# Shaping a minibinder against a MarR family regulator

The target is a MarR family transcriptional regulator from Herbiconiux ginsengi, or possibly one domain of it: MYARHFPEVDPEPYLLGVAVQRMAATMRLQMDARVYQPAGVSIAHVRILIALATVGSTTPSELARFTQVSPSSVSSVLRTLRRNGHVAVDSPDDSADGRVKLVRILPAGERAMTELMSEMTVIESEWASVLSAVERRKLIAILRTMASGTEGVAGAV

The starting binder has 92 residues: DDDDDDDPEFAAKLKENGMDKIMEELEKAESSPDSDSPESLAKIARLIAELKMKLVAILKQAIKEGNSKMVSSVMDFMRLVLFREYKLLKRQ

Computed backbone of the complex, before any changes:
Amino acid sequence: MYARHFPEVDPEPYLLGVAVQRMAATMRLQMDARVYQPAGVSIAHVRILIALATVGSTTPSELARFTQVSPSSVSSVLRTLRRNGHVAVDSPDDSADGRVKLVRILPAGERAMTELMSEMTVIESEWASVLSAVERRKLIAILRTMASGTEGVAGAV
Amino acid sequence: DDDDDDDPEFAAKLKENGMDKIMEELEKAESSPDSDSPESLAKIARLIAELKMKLVAILKQAIKEGNSKMVSSVMDFMRLVLFREYKLLKRQ
């Protein structure tokens, strides 16, 4: 339906929101179809793997905070990663907590992370390829301006 | 203030740790005509390792302080550093 049915309403805020949401949805669908589904992983799985590759070893509690993924999703992903030989879970003898588990990325996990990032980079480069270098920088700046300007307003969201 | 960034607290941390200069040196080494030489590849690897070490330190402090915004900014920046590390591995 064309916005001309509502002439007193400026259509540009609506069109902007639709364009951003449509592109974000397209990006998510393509990433899922071309990377996540073929690898048998979720976005939470990818986030946790990237975090472990960054820090090397950490606790499940810290992983939840690093990735902003729920503790139950962290537990589920860690079970899969451990089963696949991508991480090890150690219980240090001298742990003050006695229940603290250290999750450590293994070489196979690092290779899996590298492969996932390689595939993600291909898709992201395709998305960017229709824009000049100048257009890419301008769009990034515009989106950052929008994100920054709405954080104070949307604090509960 | 004259800084143009979307997370001024994170940008300040980058500058305080000299990471902006490390990024400049990294970009210079990566774009050099001899960037595939063993010496250049070793320099790039060292600069990336230094960035990762500093980012991990900032990340752990941000978690200790409960600073979710800083945590998100560090993790977003770390993905960019990991991407450069991936590119380095492809050159070898």

The site is largely helical. The binder's helix 3 lies against target Val55, Arg65 and Phe66, while its helix 4 runs from target Gln68, past Ala51 and Thr54, to the stretch between Thr114 and Glu124. The binder's acidic N-terminal tail reaches target Arg144.

Every structure and binding effect here is a computed prediction, and nothing has been measured. Each candidate is built from the incumbent, the best design so far, and compared with it.

## The tail and the middle of helix 4

What happens if binder Asp3 goes to Glu and Asp6 to Asn in the tail, together with Arg79 to Gly in helix 4?

Result: The candidate ranks lower and is set aside. In the incumbent, Asp6 forms a salt bridge with target Arg144, Arg79 forms one with target Glu124, and Asp3 has no steady partner. The candidate cannot be placed reliably on the target. Losing those charges is a plausible cause, as is putting glycine in a helix, but the effects cannot be separated.

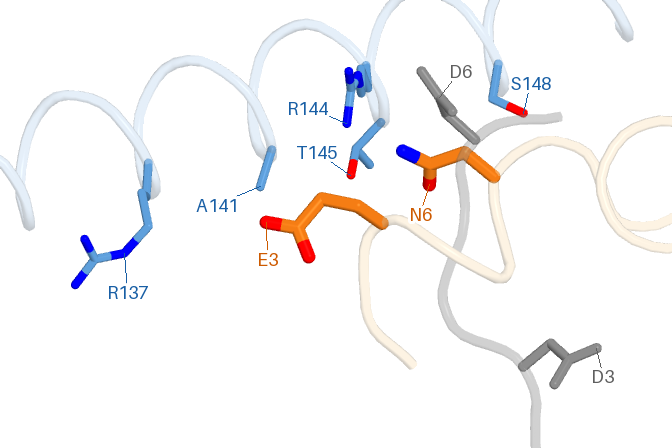
Asp6 to Asn and Asp3 to Glu near target Ala141 and Arg144, with old side chains gray, new ones orange and target residues blue. Throughout, dashed lines are the polar contacts of just the one model drawn; the text counts only contacts that most of the models share.

How about binder Leu82 to Met, also in helix 4?

Result: This replacement is expected to hurt, and Leu82 stays. Leucine rests against target Met117. Methionine is also hydrophobic but more flexible, and with it the model finds no dependable pose, so there are no new contacts to interpret.

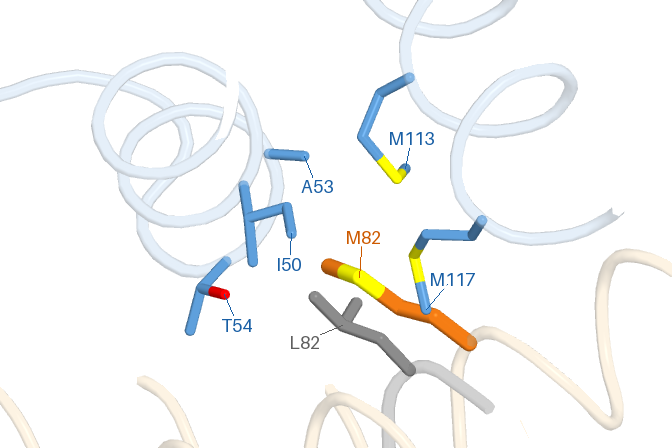
Leu82 to Met beside target Ile50, Ala53, Met113 and Met117.

## Around target Phe66 and Thr54

What does binder Ile63 to Val do in helix 3?

Result: It scores far above the incumbent and takes its place. Valine, one carbon smaller, touches target Arg65 and Phe66 just as isoleucine does. The gains appear on helix 4, where binder Arg79 now reaches target Met120 and Leu82 reaches target Ala53. The smaller side chain may let the whole binder settle more closely.

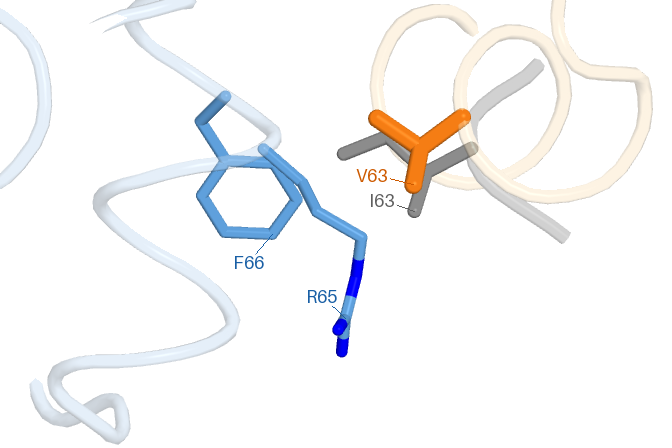
Ile63 to Val beside target Arg65 and Phe66.

How does binder Met78 to Gln fare in helix 4?

Result: The candidate ranks lower, so Met78 remains. Methionine lies against target Thr54. Glutamine touches both Thr54 and Ile50, hydrogen bonding to the first and to the backbone of the second. Meanwhile binder Val71 loses target Gln68, and binder Met75 loses target Phe66. The new bonds may not repay the cost of taking an amide out of water.

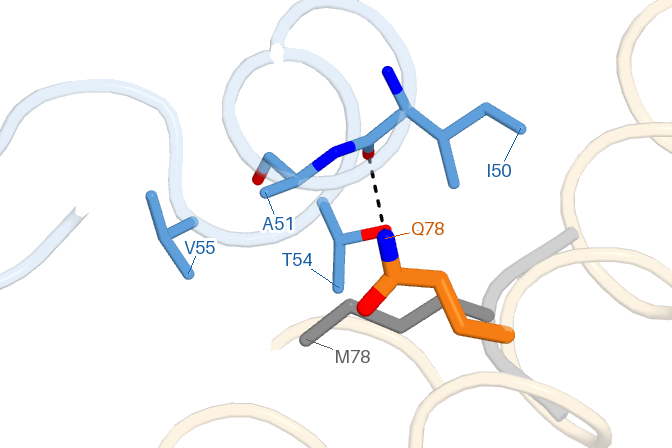
Met78 to Gln beside target Ile50 and Thr54.

## Charged positions in the tail and helix 3

What about the tail replacement Asp3 to Glu on its own?

Result: It ranks about level and is not adopted. Aspartate has no steady contact, and the longer glutamate only grazes target Arg144. This suggests that it is not the source of the first candidate's trouble.

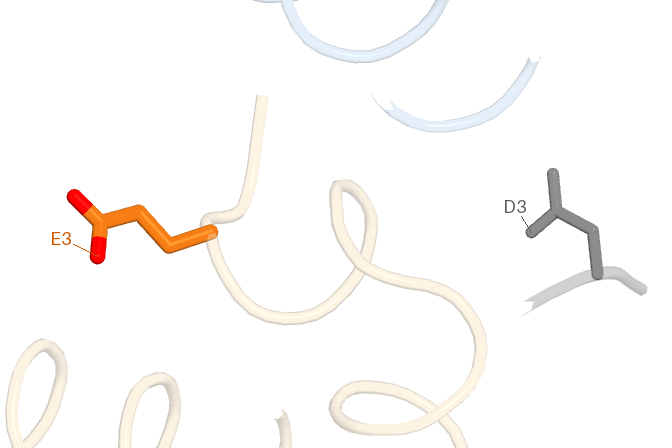
Asp3 to Glu, with the old binder laid onto the new pose and no target residue near enough to draw.

Does binder Lys60 to Arg, in helix 3, make a difference?

Result: No real change is expected, and Lys60 stays. Both side chains lie against target Phe66, and arginine adds a salt bridge with target Glu62. An ion pair can be worth little when water competes for both partners, which may be the case here.

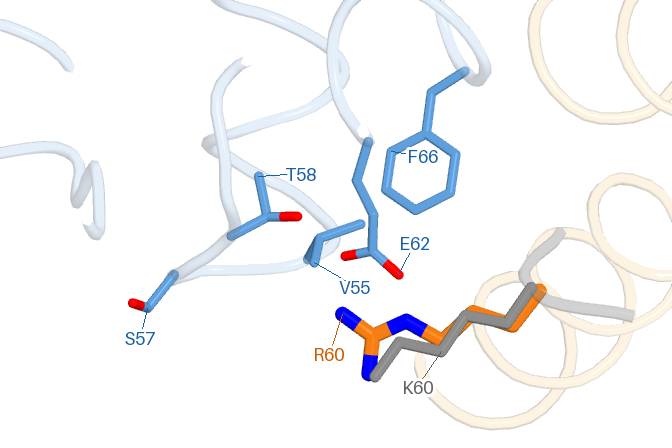
Lys60 to Arg near target Glu62 and Phe66.

## Helix 4 along target Thr114 to Glu124

What follows from binder Phe83 to Lys?

Result: The candidate scores below the incumbent and is dropped. Phenylalanine rests on target Thr121. Lysine hydrogen bonds to that threonine, touches target Met117 and pairs with target Glu124, while binder Met75 loses target Phe66. Binder Arg79 already engages Glu124, so a second positive charge there may cost more than it brings.

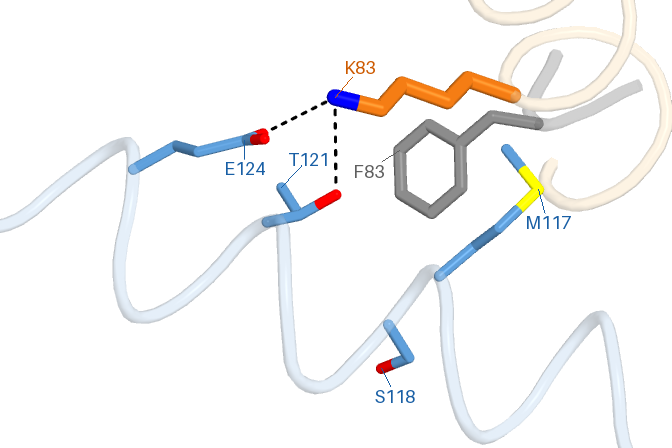
Phe83 to Lys near target Met117, Thr121 and Glu124.

And binder Tyr86 to Asp, one turn further along?

Result: The two designs rank about equally, and Tyr86 is kept. The large ring and the small acid both touch target Thr114, so the ring seems to contribute little here.

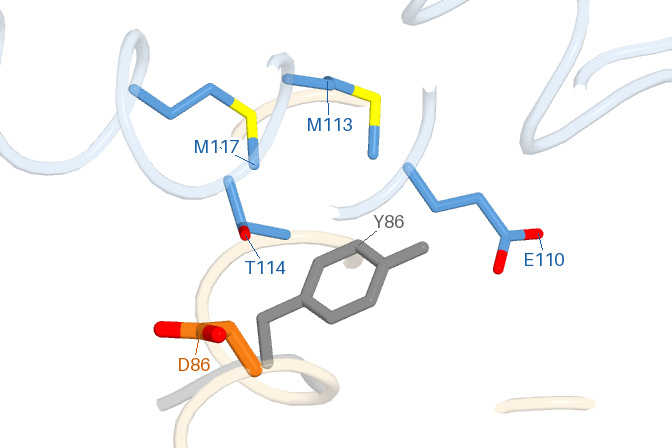
Tyr86 to Asp near target Thr114 and Met117.

Where does binder Arg79 to Ser land?

Result: It ranks far lower, and the incumbent stands. Arginine lies against target Ile50 and Met120, hydrogen bonds to Thr121 and forms a salt bridge with Glu124. Serine merely brushes target Ile50 and Met117. This position appears to need both the length and the charged tip, and the loss may also help explain the first candidate, which has glycine here.

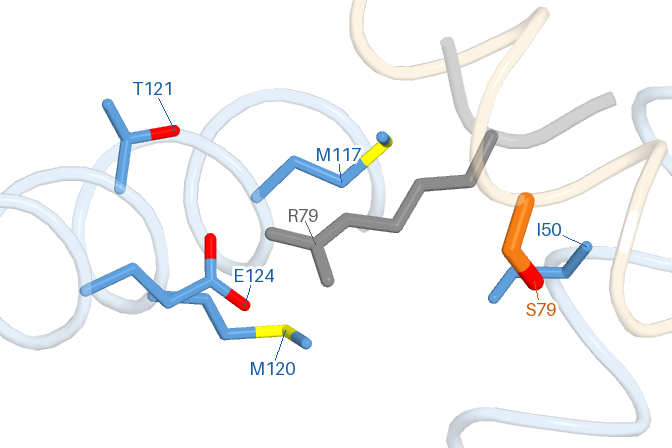
Arg79 to Ser among target Ile50, Met120, Thr121 and Glu124.

What comes of binder Leu82 to Phe?

Result: It is expected to hurt and is not kept. Leucine sits in a hydrophobic pocket made by target Ile50, Ala53, Met113 and Met117. Phenylalanine keeps those partners and adds Thr54. Elsewhere, binder Lys52 loses target Thr54, and binder Met75 trades target Phe66 for Ile50. The ring may fit the pocket less comfortably and displace its neighbours.

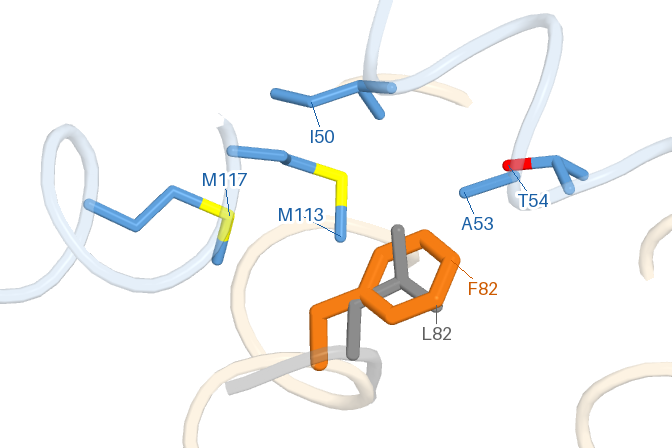
Leu82 to Phe among target Ile50, Ala53, Thr54, Met113 and Met117.

## Across the tail and helix 4

Does the tail respond to Asp3 to Asn?

Result: The ranking hardly moves, so Asp3 stays. Where aspartate has no steady partner, neutral asparagine just skims target Arg144. Charge seems unimportant at this position.

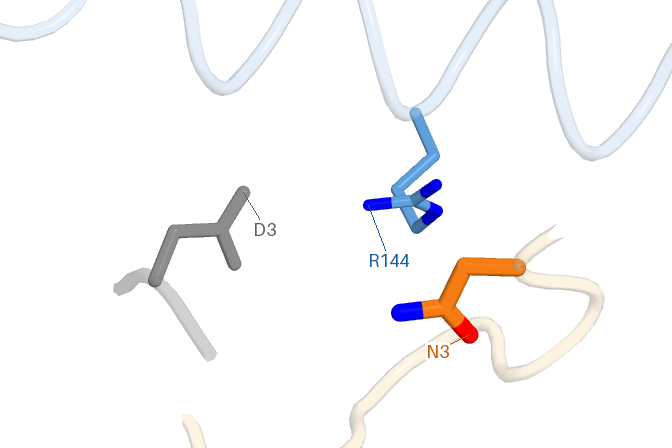
Asp3 to Asn near target Arg144, with the old binder laid onto the new pose.

What is the effect of binder Met78 to Ala in helix 4?

Result: The candidate ranks higher and becomes the incumbent. Alanine still touches target Thr54, and binder Met75 shifts from target Phe66 to Ile50. That shift also occurs with Leu82 to Phe, so it is not a sufficient explanation. Taken with the glutamine result, the gain suggests a close approach that suits a small, nonpolar, helix-favoring residue.

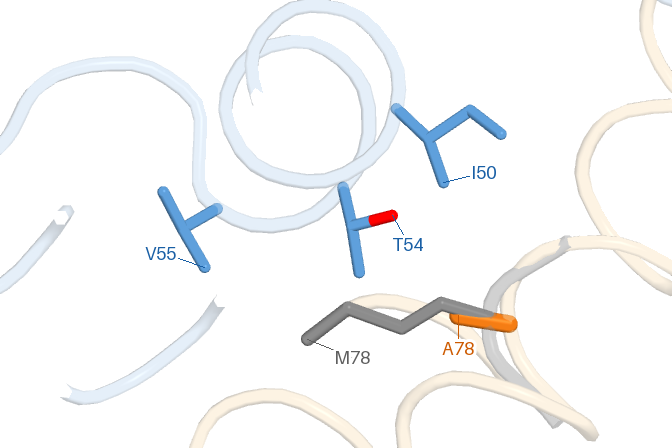
Met78 to Ala beside target Ile50, Thr54 and Val55.

What if helix 4 takes Lys69 to Glu, Phe83 to Gln and Tyr86 to Met together?

Result: This candidate scores above the incumbent, and all three replacements carry forward. Binder Met86 keeps tyrosine's contact with target Thr114 and adds Met117 and Ser118. Gln83 lies against target Met117, whereas phenylalanine touches Thr121. Lys69 has no steady partner, and Glu69 comes near target Glu151, a potentially repulsive pairing. Better packing around Met117 could account for the gain, but no single replacement can take the credit.

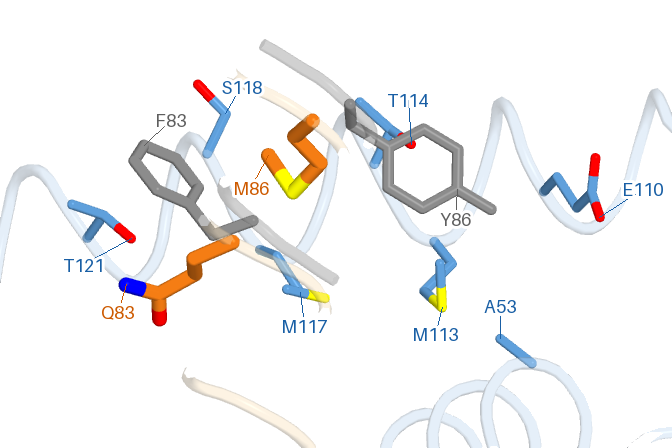
Tyr86 to Met and Phe83 to Gln near target Thr114, Met117, Ser118 and Thr121.

How does the tail take Asp4 to Ile?

Result: The effect is expected to be neutral, and Asp4 remains. Aspartate only grazes target Ala141, and isoleucine finds no lasting contact, so its hydrophobic surface apparently goes unused.

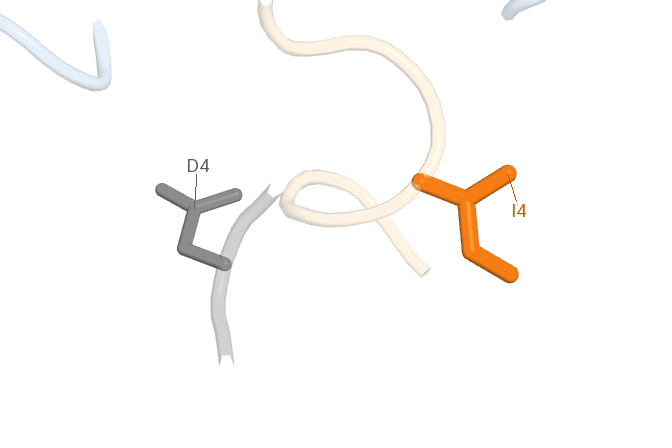
Asp4 to Ile, with the old binder laid onto the new pose and no target residue close enough to show.

What does binder Leu82 to Met do in the present incumbent?

Result: It again ranks lower, and Leu82 is retained. This time there is a pose to read: methionine keeps leucine's contacts with target Ile50, Ala53, Met113 and Met117 and adds Thr54, much as phenylalanine does. The contacts alone do not explain the loss, though leucine's compact, branched shape may simply fit best.

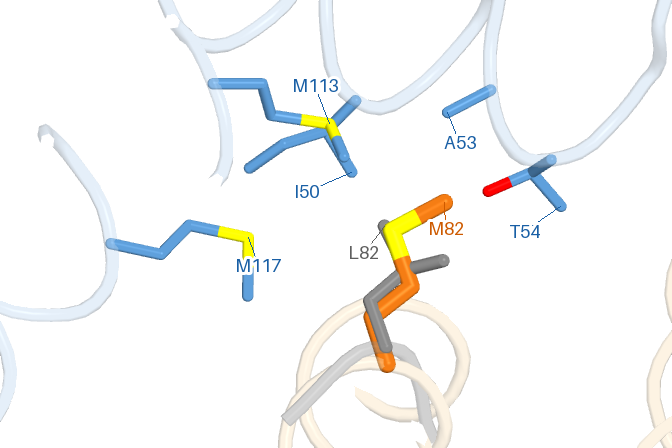
Leu82 to Met among target Ile50, Ala53, Thr54, Met113 and Met117.

## What this target wants from a binder

The best design overall carries Ile63 to Val, Lys69 to Glu, Met78 to Ala, Phe83 to Gln and Tyr86 to Met. It ranks far above the start, and its interface is predicted with confidence.

Its sequence is: DDDDDDDPEFAAKLKENGMDKIMEELEKAESSPDSDSPESLAKIARLIAELKMKLVAILKQAVKEGNSEMVSSVMDFARLVLQREMKLLKRQ

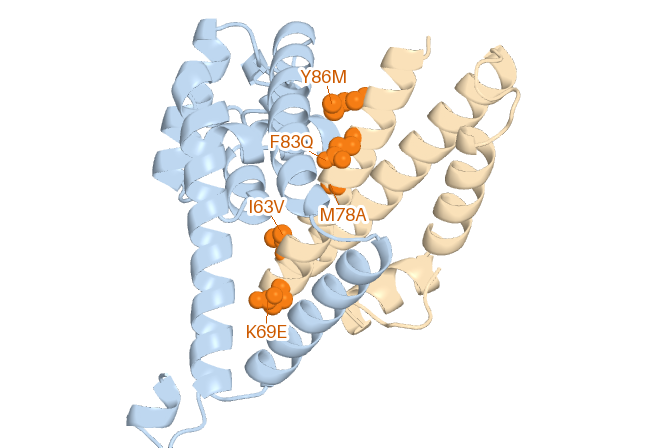
The final complex, with the target pale blue, the binder pale orange and the side chains that differ from the start as orange spheres.

The predictions favor two anchors on binder helix 4: a long, positive arginine at 79 reaching target Thr121 and Glu124, and leucine at 82 in the pocket of target Ile50, Ala53, Met113 and Met117. They also favor smaller nonpolar residues at two places, with valine at 63 against target Arg65 and Phe66, and alanine at 78 against target Thr54. Gln83 and Met86 around target Met117 are supported only as a set with Glu69.

Binder Val56, Leu59, Val71 and Met75 supply further packing, and Ser72 hydrogen bonds to target Gln68, though none is varied here. Binder Asp6 keeps its salt bridge with target Arg144 but is never tested alone, while tail positions 3 and 4 appear indifferent to the replacements tried.

The predictions argue against shortening Arg79, putting methionine or phenylalanine at 82, glutamine at 78, or lysine at 83. On this target they favor a close fit around the anchors over extra hydrogen bonds and salt bridges added for their own sake.